Client: My target is a bacterial Stage 0 sporulation protein A homolog: MIRIVVVEDEILVKKGLILTTDWQKYGCEVVGEASNGLEGVQLIDRVKPDIVITDIRMPGLDGIKMIESLKENGVSPEFIIITGYGEFEYARKALKLGVRDFLVKPIDDDDLDNALTNTCQAVLDKQRIEKIRDKLDNIGESRVMLFKEYIVDQVSEDDYVGRAVKYISLNYSMDITVKTVADNLFISESYLSRLFKLKVGQTFGDYLTYYRIKKACEYLREPDGKIYEIAEKIGYRDQRYFSLIFKKLVGVTPKEFRDKLNSRL

My starting nanobody is: DVQLQESGGGLVQAGGSLRLSCAASGSVDDFFILGWWRQAPGKEREFVARIRNARSIKLADSVKGRFTISIDSAENTLALQMNRLKPEDTAVYYCFAIGSDVYWGQGTQVTVSS

Structure prediction before any mutation:
């Protein structure tokens, strides 16, 4: 639900807007109102709304100064300006401050519909981007990033788990199974499966999957590689299956992961 | 000291009609905006319809084509004609007026049975 604050000193304009707009049509709710710029700053800073609809000309702190004060404090909702008439100087100042839209009193229903529709879409787009950023900032806590490679500096012939892990590190791009590795080690499949889980703390299949996805993260640091090519490089024939597993383990799709690394918004 | 009183609520079967009236103690012509809100059980209040300057009508999308709002200056009432009622229209309906201040009615229950 998109949260709206209205700042307007004229009760007819303020209550007329609040009470006669179909906010649910836009997925919105009015969560507060204020009658002047000072009250507005305090309310907006406390409530942290997504959209502020404000008059420019108000007693005390005017709407332009209110917006400037909020920006200095790091509060950046989308702003829609209401004005009594289209004065160029107010419009020019508001454009420099990056306001989303203007509404001239008396507010036309179609103009309000357009302003709310477009501004709500901008809020939804901003929220989607922020969710992606939050997921990427938490990658250090993802199952893949907590995955620890089982490191063996020197592998004795009796260290079947160490030999299996080394085999995986060299052959993960190929279609390998616990049977493939067990055959290479001249031991039974069931013996290797049990020993691997005991010493590594994961099944062979899970270890291989995490290893592959960690390698995919390394390949995705390159901005121009095709996703299907990366999937093949790490041992997946099906890009759709790769993307599903990647999202499950990392928290975002491979495309979203790469987009964040390239700082594309 | 303006008082608004709704009437005409009640129980109606789906597909039926009701007409709500809102009587004002002052003149309806003294208000810039007159309208209707509703509140269903467990839901937030929602806008239904308003008339501005006795001419400019706005209806919520959910009621367009089914509801009509009007003012009778001679009877000094605001009316809401509700046709093709649905169970989703079940709510307490409040009239309101905006002039020098905001005035509310006490609400009238509308119940639409399936």
């Amino acid at each position: 639900m998109i949260r709206i604050v209205v700042v307007e000193d004229e009760i007819l304009v303020k209550k007329g807007l609040i009470l006669t707009t179909d906010w649910q049509k836009y997925g919105c709710e009015v969560v507060g109102e204020a009658s002047n710029g000072l009250e507005g700053v305090q309310l907006i800073d406390r409530v942290k709304p997504d959209i502020v609809i404000t008059d420019i000309r108000m007693p005390g702190l005017d709407g332009i100064k209110m917006i400037e004060s909020l920006k200095e404090n790091g509060v950046s909702p989308e702003f829609i300006i209401i004005t009594g008439y289209g004065e160029f100087e107010y419009a020019r100042k508001a454009l420099k401050l990056g306001v989303r839209d203007f509404l001239v009193k008396p507010i036309d229903d179609d103009d309000l519909d357009n302003a709310l529709t477009n501004t709500c879409q901008a809020v939804l787009d901003k929220q989607r981007i922020e969710k992606i950023r939050d997921k990427l900032d938490n990658i250090g806590e993802s199952r893949v990033m907590l995955f620890k490679e089982y490191i063996v500096d020197q592998v004795s012939e009796d260290d079947y788990v160490g030999r299996a892990v080394k085999y995986i590190s060299l052959n993960y791009s190929m279609d390998i199974t616990v049977k493939t590795v067990a055959d290479n080690l001249f031991i039974s499949e069931s013996y290797l499966s049990r020993l691997f889980k005991l010493k590594v703390g994961q099944t062979f299949g899970d270890y291989l999957t995490y290893y592959r996805i960690k390698k995919a993260c390394e390949y995705l640091r390159e901005p121009d590689g095709k996703i299907y090519e990366i999937a093949e490089k790490i041992g997946y024939r099906d890009q759709r299956y790769f993307s599903l597993i990647f999202k499950k383990l990392v928290g975002v799709t491979p495309k979203e992961f790469r987009d964040k690394l390239n700082s594309r918004l | 000291d303006v008082q608004l009183q709704e009437s005409g609520g009640g129980l109606v079967q789906a597909g039926g009609s009701l007409r709500l009236s809102c009587a004002a103690s002052g003149s309806v012509d003294d208000f810039f905006i007159l309208g209707w809100w509703r509140q269903a059980p467990g839901k937030e209040r929602e806008f239904v319809a308003r008339i501005r300057n006795a001419r400019s009508i706005k209806l919520a999308d959910s009621v367009k084509g089914r509801f009509t709002i009007s003012i009778d200056s001679a009877e000094n009432t605001l009316a809401l004609q509700m046709n093709r009622l649905k169970p989703e229209d079940t709510a307490v309906y409040y009239c309101f007026a905006i002039g020098s201040d905001v005035y509310w009615g006490q609400g009238t229950q509308v119940t639409v049975s399936s």

How does it sit?

Consultant: All structures and binding outcomes here are computed, not measured. Numbering is sequential along each chain, not an antibody scheme.

The binder gathers Trp37, Phe96, Ile98, Val102 and Trp104 around Leu19 on a target helix, while its Phe32 meets target Leu12. Binder Phe47 lies along target Thr20 to Asp22, and Lys58 hydrogen-bonds to that threonine's backbone. Binder Arg50 and Asp61 form salt bridges with target Asp109 and Lys25, respectively.

Client: Suppose someone swaps Arg50Gln into the binder. Is that an upgrade for binding?

Consultant: No, a large predicted downgrade. In CDR2, Arg50 rests against target Thr20 and pairs with Asp109. The glutamine design has no reliable pose, so I can only infer that a shorter, neutral side chain cannot do both jobs.

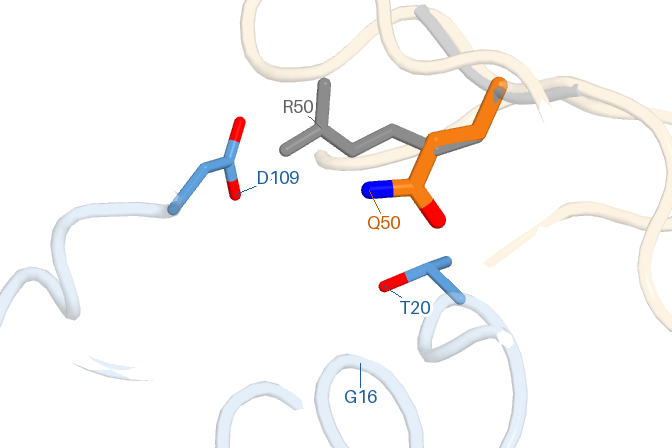
Arg50Gln overlaid on the earlier pose, with the old side chain gray, the new one orange, and target Gly16, Thr20 and Asp109 blue. The close-ups each come from a single predicted structure, whose polar contacts are dashed; the description keeps to bonds found in a majority of the models.

Client: Val102Trp: keep or toss, binding-wise?

Consultant: Toss; predicted binding worsens sharply. This CDR3 valine nestles against target Lys15 and Leu19. With tryptophan the binder cannot be placed confidently, perhaps because the ring is too bulky.

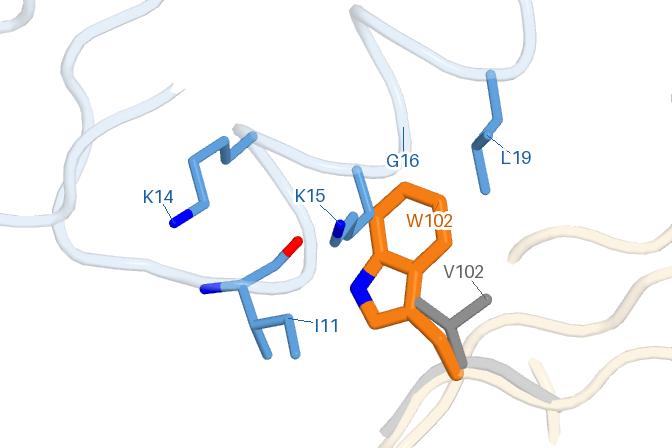
Val102Trp overlaid on the earlier pose, near target Lys15 and Leu19.

Client: Is Phe32Tyr bad news for binding?

Consultant: No, the prediction is good news, and this becomes the working design. Either ring at this CDR1 position touches target Leu12. Binder Asp61 loses a backbone hydrogen bond to target Asp22, and binder Phe96 loses contact with target Leu19, so the contacts don't explain the gain.

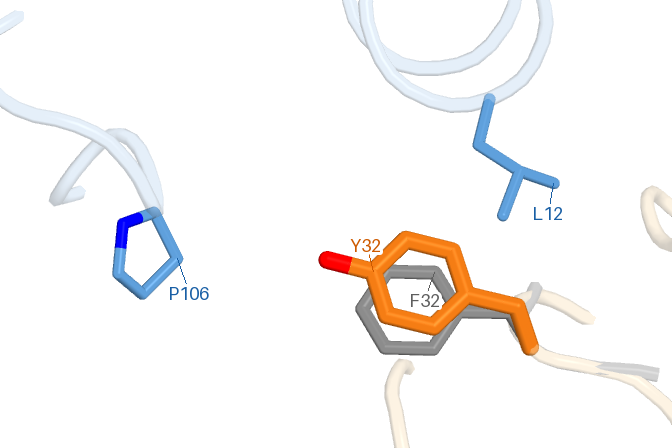
Phe32Tyr beside target Leu12 and Pro106.

Client: Does Lys58Leu give better affinity than the working design has?

Consultant: No, about equal predicted affinity, so Lys58 stays. This CDR2 replacement trades the hydrogen bond to target Thr20 for packing against Asp109. Binder Asp61 regains its bond to target Asp22, but their negative charges sit close together. These effects may cancel.

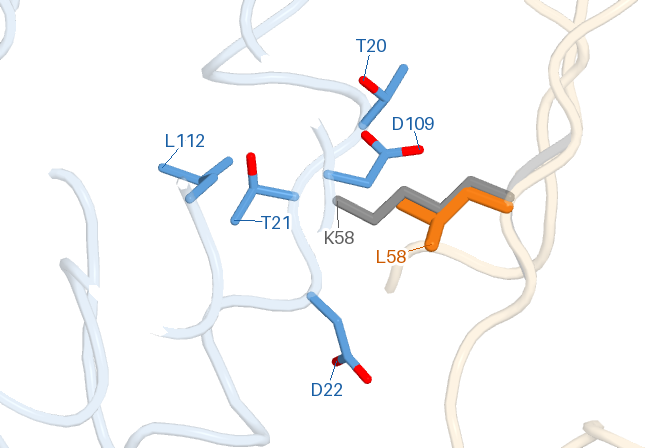
Lys58Leu with target Thr20, Asp22 and Asp109.

Client: Suppose someone swaps in Asn53Asp/Gly99Thr. Is that an upgrade?

Consultant: Yes, a predicted upgrade, and both join the working design. Position 53 in CDR2 makes no lasting target contact before or after, and position 99 in CDR3 only grazes target Leu12 either way. The contacts offer no explanation, and neither replacement can take the credit alone.

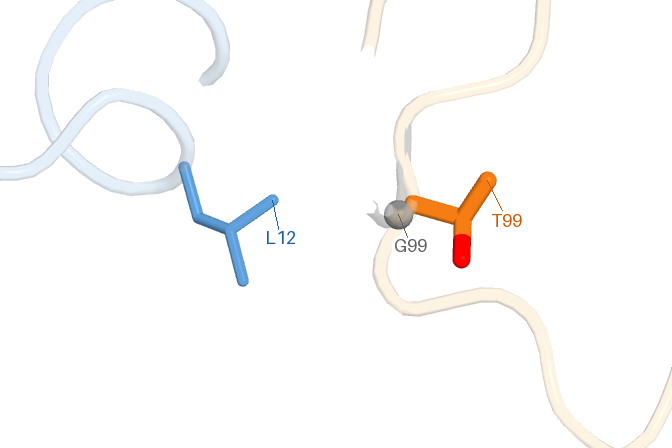
Gly99Thr near target Leu12.

Client: Asp101Ser: keep or toss?

Consultant: Toss; modelled binding worsens. Both side chains merely brush target Ile11 from CDR3. The aspartate's charge or its influence on loop shape might matter, but the contacts leave that open.

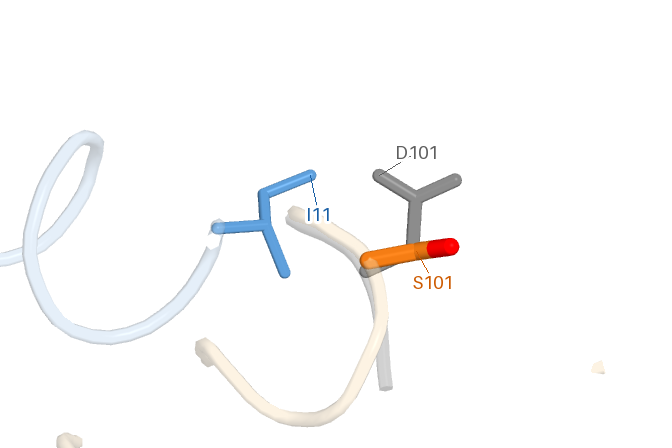
Asp101Ser near target Ile11.

Client: Is Lys58Tyr/Phe96Tyr bad news for binding?

Consultant: Yes, very bad news in the prediction. Binder Lys58 bonds to the backbone of target Thr20, and Phe96 in CDR3 presses against the same residue. No dependable pose emerges with the two tyrosines, and either could be responsible.

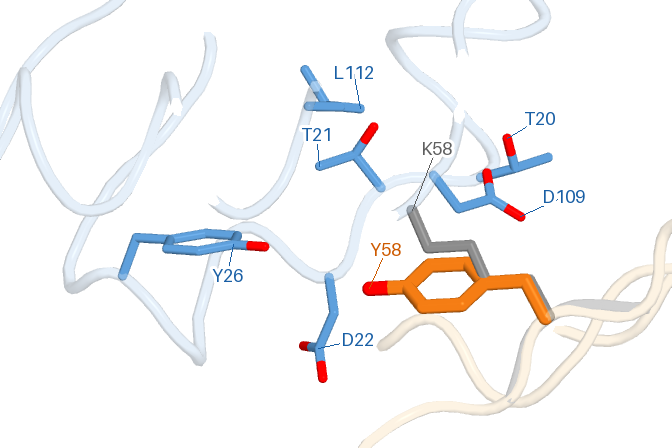
Lys58Tyr overlaid on the earlier pose, near target Thr20, Asp22 and Asp109.

Client: Does Val102Leu give better affinity than the working design has?

Consultant: No, far poorer predicted affinity. Valine's fit against target Lys15 and Leu19 gives way to an uncertain placement. Leucine is just one carbon larger, so this and the tryptophan result suggest a site suited to a compact, beta-branched side chain.

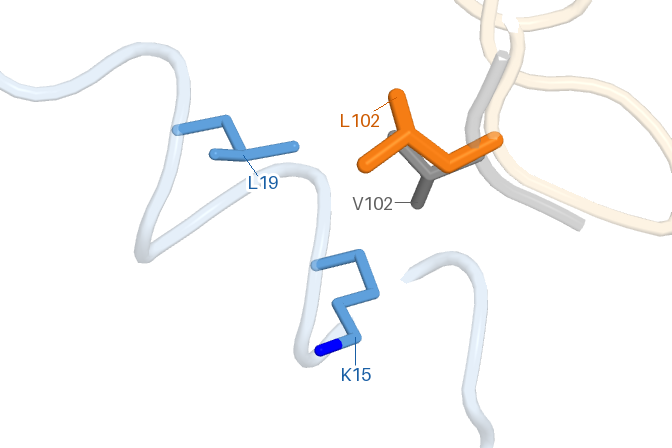
Val102Leu with target Lys15 and Leu19.

Client: Suppose someone swaps in Lys58Asn/Phe96Tyr. Is that an upgrade?

Consultant: No, a steep computed downgrade. Both original residues contact target Thr20, and the new design has no trustworthy pose. Phe96Tyr appears in both unfavorable pairs, so its hydroxyl may suit this largely nonpolar patch poorly, but the replacements at binder position 58 could equally be the cause.

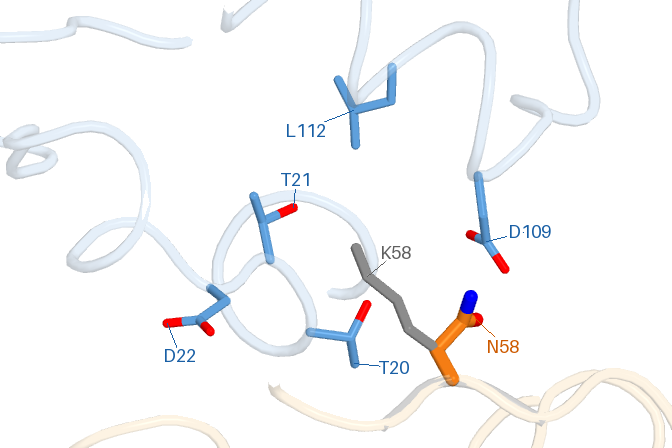
Lys58Asn overlaid on the earlier pose, near target Thr20, Asp22 and Asp109.

Client: Arg50Gly: keep or toss?

Consultant: Toss; predicted binding worsens. Glycine gives up the packing against target Thr20 and the salt bridge to Asp109. Binder Arg52 also loses a hydrogen bond to the backbone of target Ile107, and binder Ile98 leaves target Leu12. However, binder Lys58 takes over both of Arg50's contacts and Ala60 meets target Asp22, which may cushion the loss.

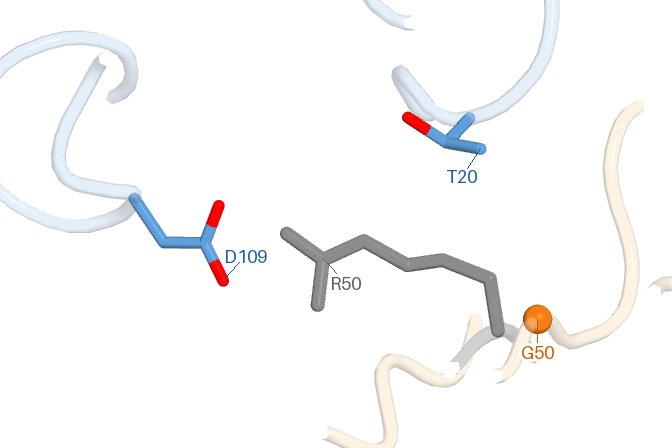
Arg50Gly with target Thr20 and Asp109.

Client: Is Arg50His bad news for binding?

Consultant: Yes, predicted binding falls a long way. Arginine's contacts with target Thr20 and Asp109 give way to an unresolved arrangement. Histidine is shorter and mostly uncharged, so it is probably a poor partner for that aspartate.

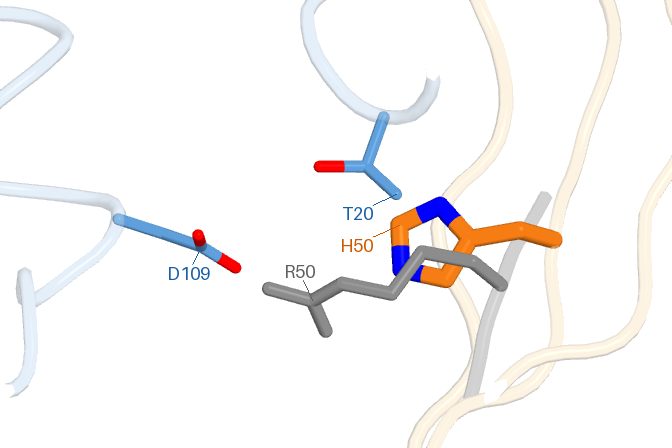
Arg50His with target Thr20 and Asp109.

Client: Does Lys58His give better affinity than the working design has?

Consultant: No, much poorer expected affinity. Lysine reaches the backbone of target Thr20, whereas the histidine design has no convincing placement. Leucine gives up that hydrogen bond at no clear cost, so the ring's shape or polarity is a likelier problem.

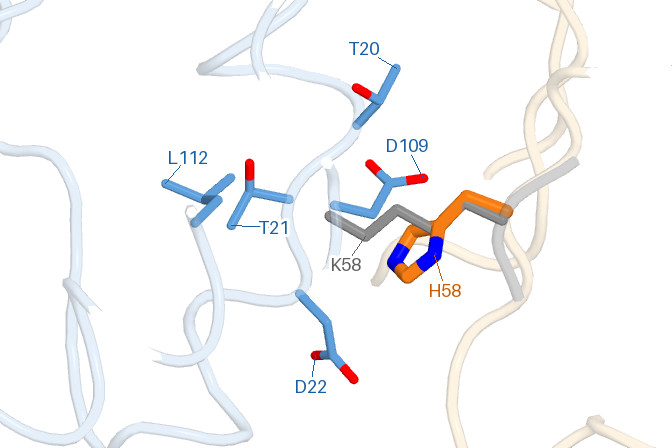
Lys58His with target Thr20, Asp22 and Asp109.

Client: Suppose someone swaps in Ile33Leu. Is that an upgrade?

Consultant: No, a large predicted downgrade. This CDR1 side chain shifts from target Thr20 to Gly16, and binder Arg52 loses its bond to the backbone of target Ile107. The two residues are isomers, which suggests that the position of the branch matters here.

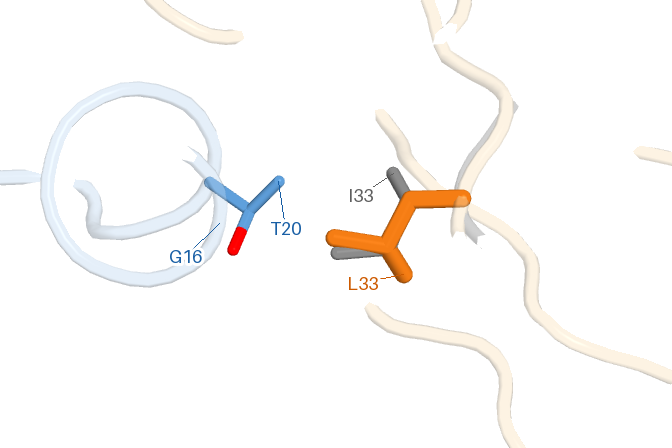
Ile33Leu with target Gly16 and Thr20.

Client: Arg50Lys: keep or toss?

Consultant: Toss; computed binding worsens greatly, and the pose is uncertain. Positive charge alone seems insufficient. Arginine's longer reach and flat guanidinium group may be what let it lie against target Thr20 while pairing with Asp109.

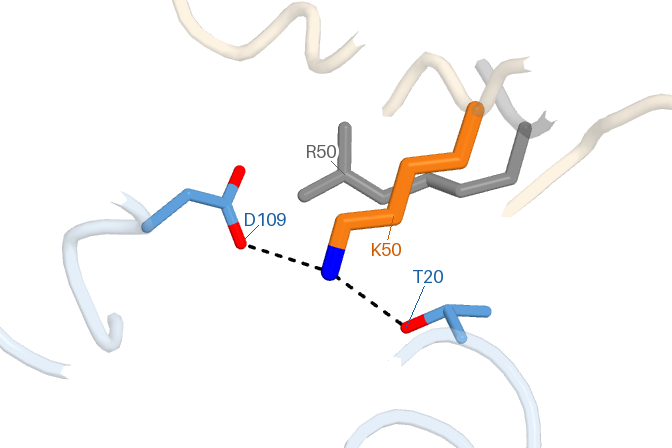
Arg50Lys with target Thr20 and Asp109.

Client: Is Tyr32Asn bad news for binding?

Consultant: No, it's good news in the prediction, and Asn32 enters the working design. Asparagine keeps the contact with target Leu12, while neighboring binder Ile33 moves from target Thr20 onto Leu12. The smaller residue may let CDR1 settle around that leucine.

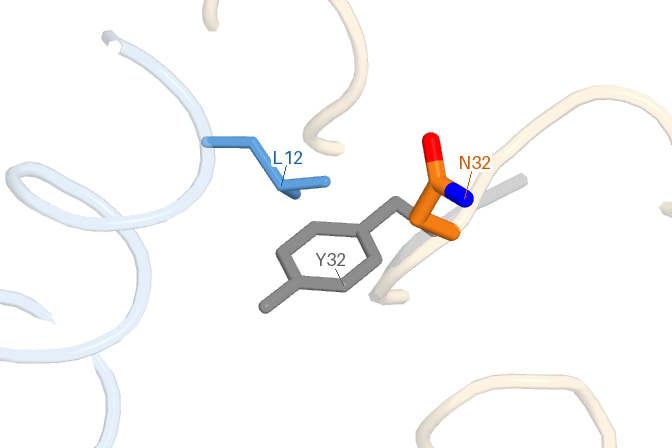
Tyr32Asn beside target Leu12.

Client: Does Asn32Met/Lys58Gln give better affinity than the working design has?

Consultant: No, far poorer predicted affinity. Binder Asn32 touches target Leu12 and binder Lys58 bonds to target Thr20, but with both replaced no credible pose emerges. Their effects cannot be separated.

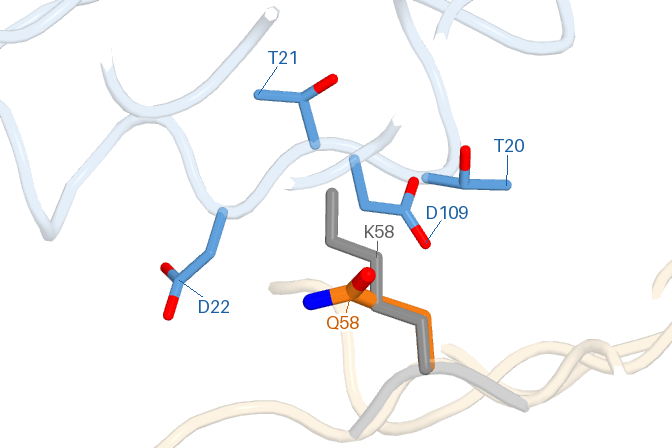
Lys58Gln overlaid on the earlier pose, near target Thr20, Asp22 and Asp109.

Client: Which design comes out best?

Consultant: The one carrying Phe32Asn/Asn53Asp/Gly99Thr: DVQLQESGGGLVQAGGSLRLSCAASGSVDDFNILGWWRQAPGKEREFVARIRDARSIKLADSVKGRFTISIDSAENTLALQMNRLKPEDTAVYYCFAITSDVYWGQGTQVTVSS

It is predicted to bind far better than the start, with moderate confidence in its modelled interface.

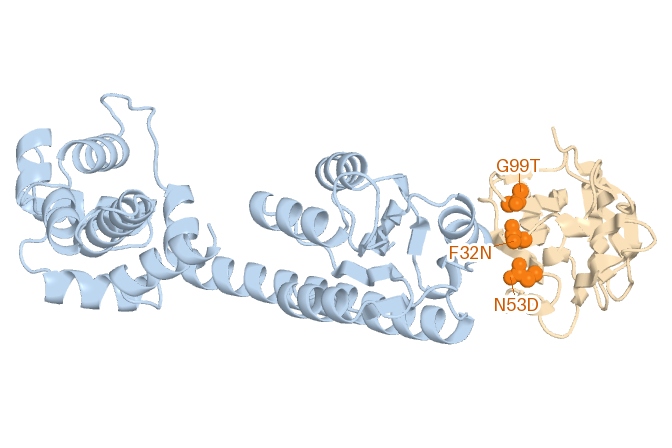
The whole final complex, with the target pale blue, the binder pale orange and side chains that differ from the start as orange spheres.

Client: What does this target want from a binder?

Consultant: The predictions favor a hydrophobic cluster around target Leu19, built from binder Trp37, Phe96, Ile98, Val102 and Trp104, with Trp37 also bonding to that leucine's backbone. Alongside it, binder Phe47 covers target Thr20 and Asp22, and binder Asp61 pairs with target Lys25. Of these binder residues, only Val102 is varied alone, and valine beats both larger alternatives.

They also favor arginine at binder position 50, facing target Asp109, along with isoleucine at 33, aspartate at 101, and lysine or leucine at 58. Against target Leu12, binder position 32 needs no ring and does best as asparagine. Asp53 and Thr99 are favored as a pair.

They argue against enlarging Val102, replacing Arg50, putting histidine at 58 and, less certainly, putting tyrosine at 96. Chemical similarity is no safeguard: Arg50Lys, Ile33Leu and Val102Leu all look conservative, yet each brings a large predicted loss.